The binder covers a largely nonpolar surface of limonene-1,2-epoxide hydrolase from Polymorphobacter fuscus, where a helix rich in alanine and phenylalanine lies beside several loops, including the tail of the chain.

Target: MESPVTPLAIVTDFCAAWDRLDWDAIHAHLAENLLYHNVPMAPVAGLAAFKAFYAAFPVTEAAFEIHHIAANGPVVMTERTDRFRLGETTIVIRVMGVFEIGNGKIAVWRDYFDLAEFSRQMPTELA

Starting minibinder: MTEKERLLKQFKEIMSQFPGLSKKFILESLNNFMRMNGQEPADESVDVSGMTLDEIVEWWAKQ

Folding the sequences together gives this model.
């Protein structure tokens, strides 16, 4: 058996899966009981609810650019710029993320960001 | 509650967190959401710009 994958490697590989928009890989990194929390919004509980969220916001391209990453045991913290293509709109979000690893999977994913900065980029009636 | 009704309720709950979204985007997203869940999409050429989220979902349910 190869060496165990570290929490840092799990999160690095997870971000790379987003760069490829490889949904099978993205979902494989996530625990069934995932807590996905874009902190300015309501938390999303469970992998099924995570999938439903991205079905409602069907991004066609993504890039998670890691500027800094650090691990403290099972907890990984990232400073990122996330880019998404959503229809004809490109959304760029500066994010501080926290990942908690359990049983080799992401059990908690919290992203901290400026809600107003994010909201101004969404497709709106008065854009 | 039918599967279609459950999915539409779920979609409304998600979208209610994002006030001010363009209605065209809401319809396109609803079609994608429903398609990913095994439902037939509705006609996207319909002008929904004067409708609320609730009205779009109610209209969609009748298709």
């Amino acid at each position: 058996m190869e060496s165990p994958v570290t929490p840092l490697a799990i999160v690095t590989d997870f971000c790379a899966a987003w760069d490829r928009l490889d949904w099978d890989a993205i979902h494989a990194h996530l625990a069934e009981n995932l807590l996905y929390h874009n902190v300015p919004m309501a938390p999303v509980a469970g992998l099924a609810a995570f999938k439903a969220f991205y079905a409602a916001f069907p991004v066609t391209e993504a890039a998670f650019e890691i500027h800094h990453i650090a691990a403290n045991g099972p907890v990984v913290m990232t400073e990122r710029t996330d880019r998404f293509r959503l229809g004809e709109t490109t959304i760029v979000i500066r994010v501080m993320g926290v990942f908690e690893i359990g049983n080799g999977k992401i059990a908690v994913w919290r992203d901290y960001f400026d809600l107003a900065e994010f909201s101004r980029q969404m497709p709106t009636e008065l854009a | 509650m039918t599967e279609k009704e459950r999915l539409l309720k779920q979609f409304k709950e998600i979208m209610s967190q994002f006030p001010g979204l363009s209605k065209k985007f809401i319809l396109e997203s609803l079609n994608n959401f429903m398609r990913m869940n095994g439902q037939e999409p509705a006609d996207e050429s319909v002008d929904v710009s004067g409708m609320t989220l609730d009205e779009i979902v109610e209209w969609w349910a009748k298709q």

All structures and binding effects described here are computed, not measured. Each candidate carries mutations in the binder and is compared with the working design, the best one so far.

What does L21V do to a loop leucine that rests against target M122 and P123?

Result: The candidate ranks worse. Valine keeps M122 but loses P123, and binder G20 loses its backbone hydrogen bond to target E125. A shorter side chain may hold the target's tail less securely.

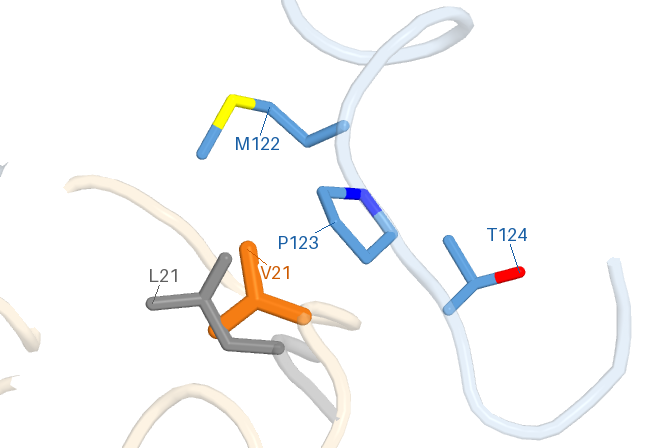
L21V near target M122, P123 and T124, with the old side chain gray, the new one orange and target residues blue. These views use one predicted model apiece and draw its polar contacts as dashes; the text goes by what most predictions agree on, which may be fewer bonds.

How does L21F fare, placing an aromatic ring where leucine meets target M122 and P123?

Result: Predicted binding is far weaker, and the binder cannot be placed reliably. The rigid ring may fit this space poorly.

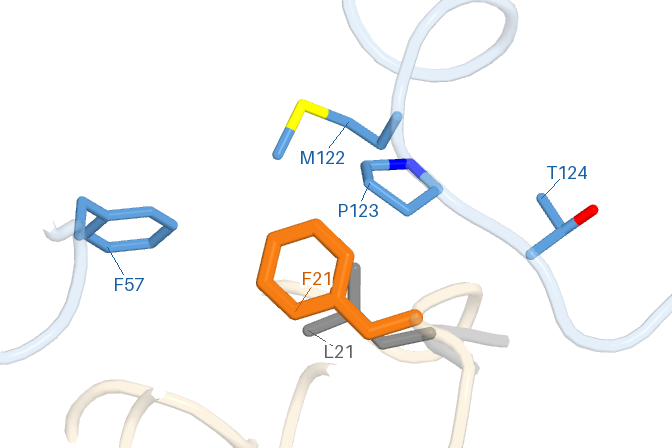
L21F near target F57, M122 and P123.

What about F18L/F25M? Binder F18, in the loop, contacts target M41, F53, F57 and F118, while F25, in the second helix, contacts target F57, L86 and P123.

Result: The pair is predicted to be severely damaging, and the binding position becomes uncertain. Losing both rings probably leaves nonpolar space unfilled, though their effects cannot be separated.

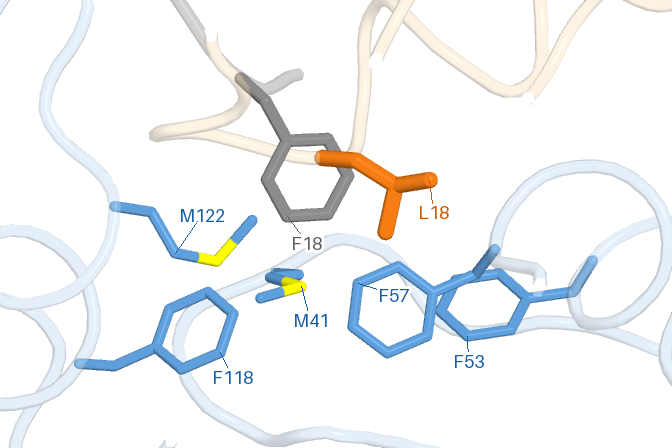
F18L among target M41, F53, F57 and F118.

How does L21K compare, bringing a charge to the leucine's place against target M122 and P123?

Result: It ranks far worse, with no dependable model of the complex. These nonpolar neighbors presumably offer little to compensate a charge.

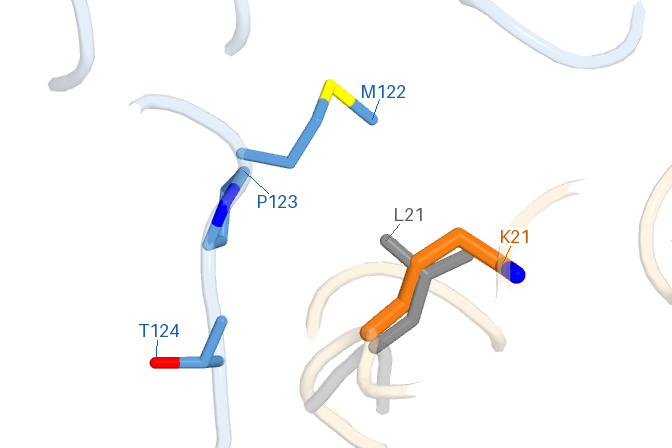
L21K near target M122, P123 and T124.

What follows from Q17E, where a glutamine in the first helix hydrogen-bonds to the backbone of target A42?

Result: This mutation is expected to enhance affinity and enters the working design. Glutamate keeps the bond and also touches target M41. Its charged carboxylate may be a better partner for a backbone NH.

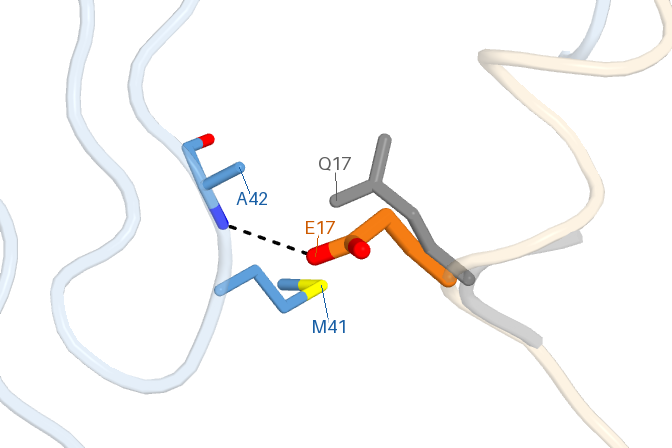
Q17E beside target M41 and A42.

What happens with I14W/N32W? In the first helix, I14 touches target A52, F53, A56 and F57. In the second, N32 hydrogen-bonds to the backbone of target A55 and touches P58.

Result: The candidate is far inferior by the score, and its placement is unreliable. Either tryptophan could crowd the target's helix.

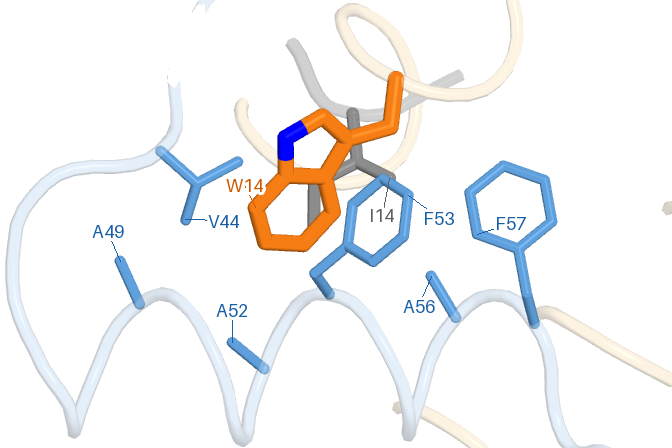
I14W near target A52, F53, A56 and F57.

How does L21V behave with E17 present, now that the leucine touches target F57 as well as M122 and P123?

Result: Predicted binding is much weaker, and no trustworthy arrangement emerges. Valine may again lack reach, though the contacts do not establish why the penalty is larger here.

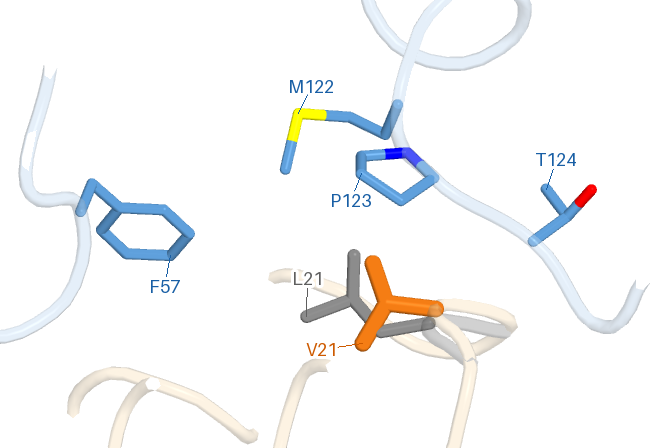
L21V near target F57, M122 and P123.

What of F25V/M36E, replacing the ring against target F57, L86 and P123 and a second-helix methionine against target A55?

Result: Affinity is expected to fall sharply, and the model leaves the docking unresolved. The lost ring is a plausible cause, but the new charge could contribute.

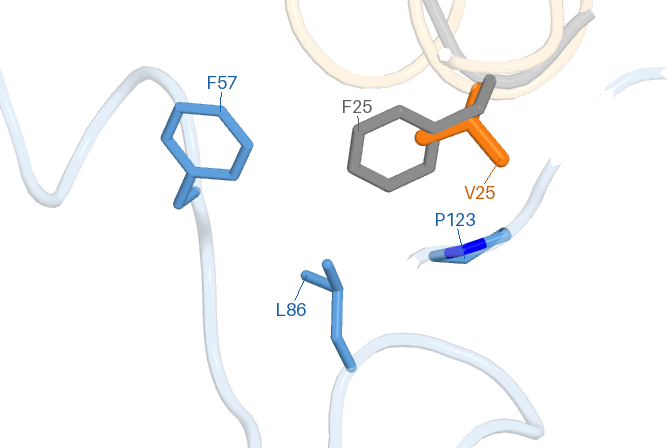
F25V near target F57, L86 and P123.

How does S22T/M36K perform? Loop residue S22 forms a backbone-to-backbone hydrogen bond with target P123 and touches T124 and E125, while M36 lies against target A55.

Result: The pair is predicted to be advantageous, and both mutations are carried forward. Threonine keeps serine's interactions and adds nonpolar contact with P123, and lysine still touches A55. Binder F25 gains target P58 and M122, and binder N32 bonds to the backbone of target F57, although binder I14 and L21 lose F57. Threonine's branch may steady the loop, but neither mutation is tested alone.

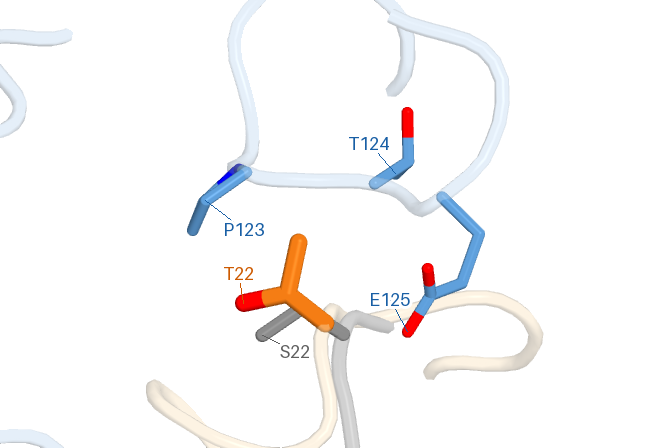
S22T beside target P123, T124 and E125.

What does L53F/W60Y do at two positions in the binder's third helix that have no lasting contact with the target?

Result: It is superior by the score and becomes the working design. Neither new residue makes steady contact either, so the interface does not explain the gain. Packing within the binder may improve.

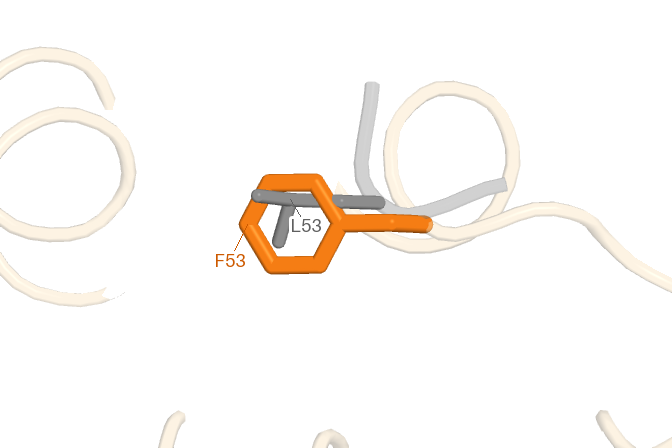
L53F in the binder, with no target residue close enough to be drawn.

What comes of F25H/F33L in the second helix? F25 now touches target F57, P58, L86, M122 and P123. F33 covers target A52, A55 and A56 and has a backbone hydrogen bond with A55.

Result: This candidate ranks far worse and cannot be positioned with confidence. Histidine may be too polar for its surroundings, or leucine may cover the alanines less well.

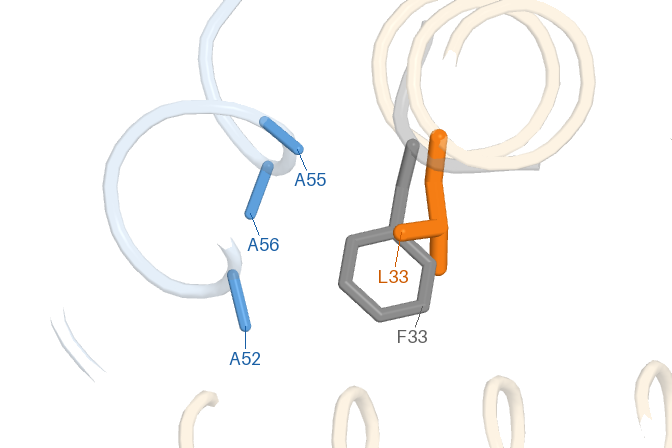
F33L near target A52, A55 and A56, with the variant laid onto the earlier design's pose.

How about F11I/T22R? F11, in the first helix, touches target A56, while T22 bonds to the backbone of target P123 and lies along P123, T124 and E125.

Result: Predicted binding is far weaker, although both new residues keep those contacts. Binder K23 loses a salt bridge to target E125, and binder F25 loses target P58 and M122. These losses may outweigh contacts gained by binder I14, E17 and F18.

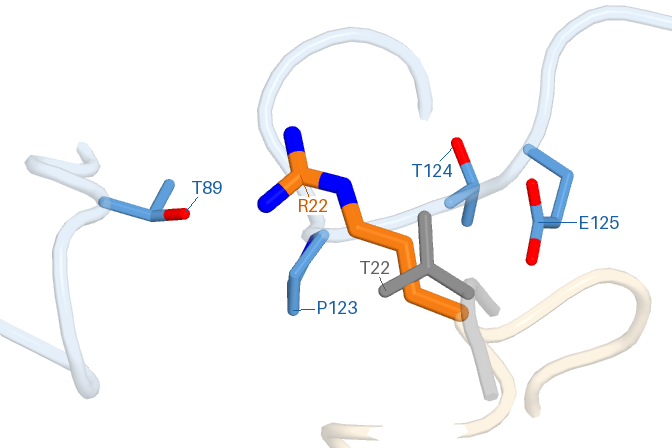
T22R near target P123, T124 and E125.

What is the effect of E17G/F18L, changing the glutamate bonded to target A42 and the ring among target M41, F53, F57 and F118?

Result: The pair is expected to reduce affinity greatly. Glycine makes no lasting contact, leucine misses target F53, and binder L21, F25 and N32 also lose interactions. The missing hydrogen bond and the smaller nonpolar group could both matter.

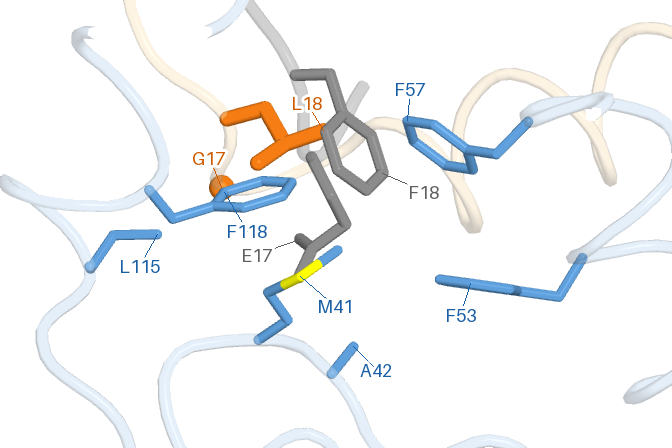
E17G/F18L near target M41, A42, F53, F57 and F118.

Where does L21I/T22S lead, swapping the leucine against target M122 and P123 for its isomer and restoring serine along target P123 to E125?

Result: It is far inferior by the score. Serine keeps threonine's contacts, but isoleucine only grazes the target, and binder K23 loses its salt bridge. Like valine, isoleucine branches close to the backbone, which may suit this site poorly, although serine could share the blame.

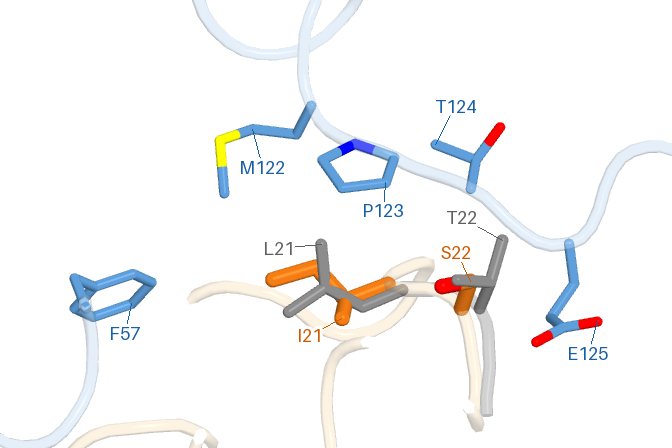
L21I/T22S near target F57 and M122 to E125.

What does S29L do in the second helix, where serine hydrogen-bonds to the backbone of target A56?

Result: It is predicted to be highly damaging. Leucine touches target F57 but gives up the bond, while binder F25 loses target F57 and P58 and binder L21 loses target P123. The added bulk seems to displace its neighbors.

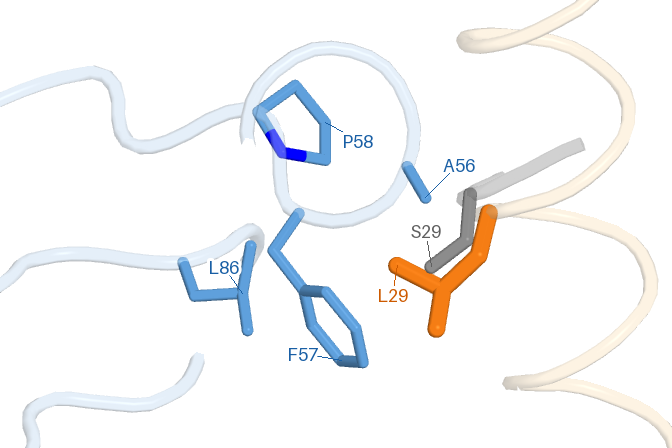
S29L near target A56, F57, P58 and L86.

How does F11N/E17R fare, replacing the ring on target A56 and reversing the charge bonded to target A42?

Result: It ranks far worse, with the binding geometry in doubt. Asparagine offers little nonpolar surface, and arginine's side chain cannot accept a hydrogen bond as glutamate's can. Either might be responsible.

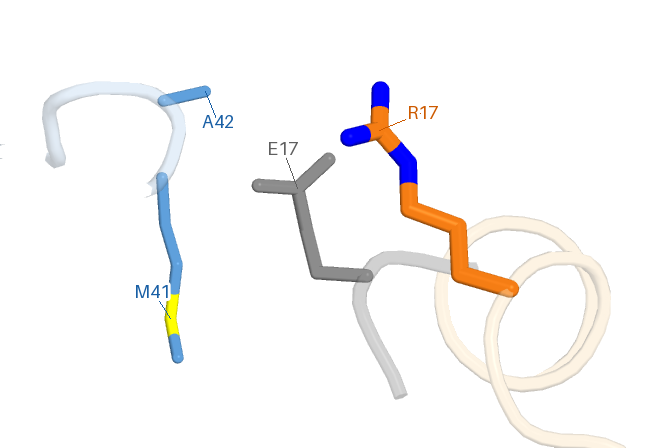
E17R near target M41 and A42, with the variant laid onto the earlier design's pose.

What happens with I14V/F25D, where I14 touches target A52, F53 and A56, and F25 spans target F57, P58, L86, M122 and P123?

Result: Predicted binding is much weaker, and the complex cannot be modelled reliably. Placing aspartate among nonpolar residues is probably costly, though the shorter valine may add to the loss.

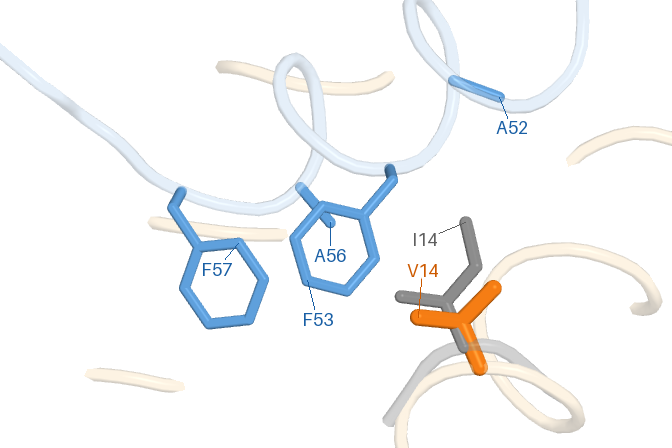
I14V near target A52, F53, A56 and F57, with the variant laid onto the earlier design's pose.

The best design overall carries Q17E/S22T/M36K/L53F/W60Y. It ranks far better than the start, and its interface is predicted with confidence.

Final minibinder: MTEKERLLKQFKEIMSEFPGLTKKFILESLNNFMRKNGQEPADESVDVSGMTFDEIVEWYAKQ

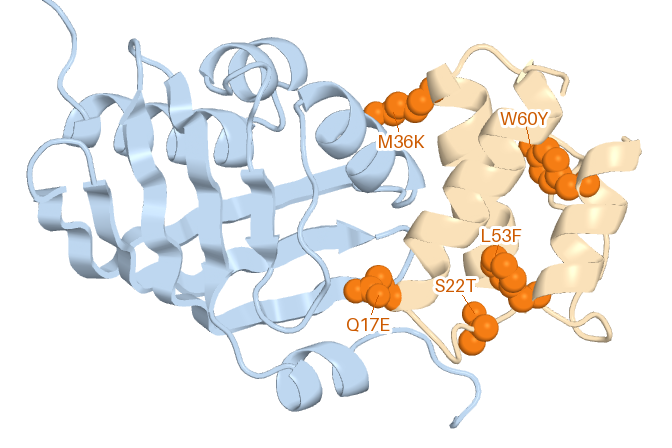
The final complex, with the target pale blue, the binder pale orange and side chains that differ from the start as orange spheres.

For this target, the predictions favor a closely fitted nonpolar center. Binder F18 and F25 flank target F57, while binder F11, I14 and F33 cover the alanine-rich helix. Every candidate altering these residues fares much worse, though always with two mutations at once. The evidence is more direct at binder position 21, where leucine against target M122 and P123 outperforms valine, phenylalanine and lysine.

Around that center, the predictions favor polar groups that reach the target's backbone: binder E17 at target A42, a small S29 at target A56, and N32 at target A55 and F57. Along the target's tail, they favor backbone bonds from binder G20 and T22 and a salt bridge from K23 to target E125. Binder K36 accompanies T22, and binder F53 and Y60 help as a pair away from the interface. They argue against trimming the central rings, putting charge among nonpolar contacts, and adding bulk at binder positions 21 or 29.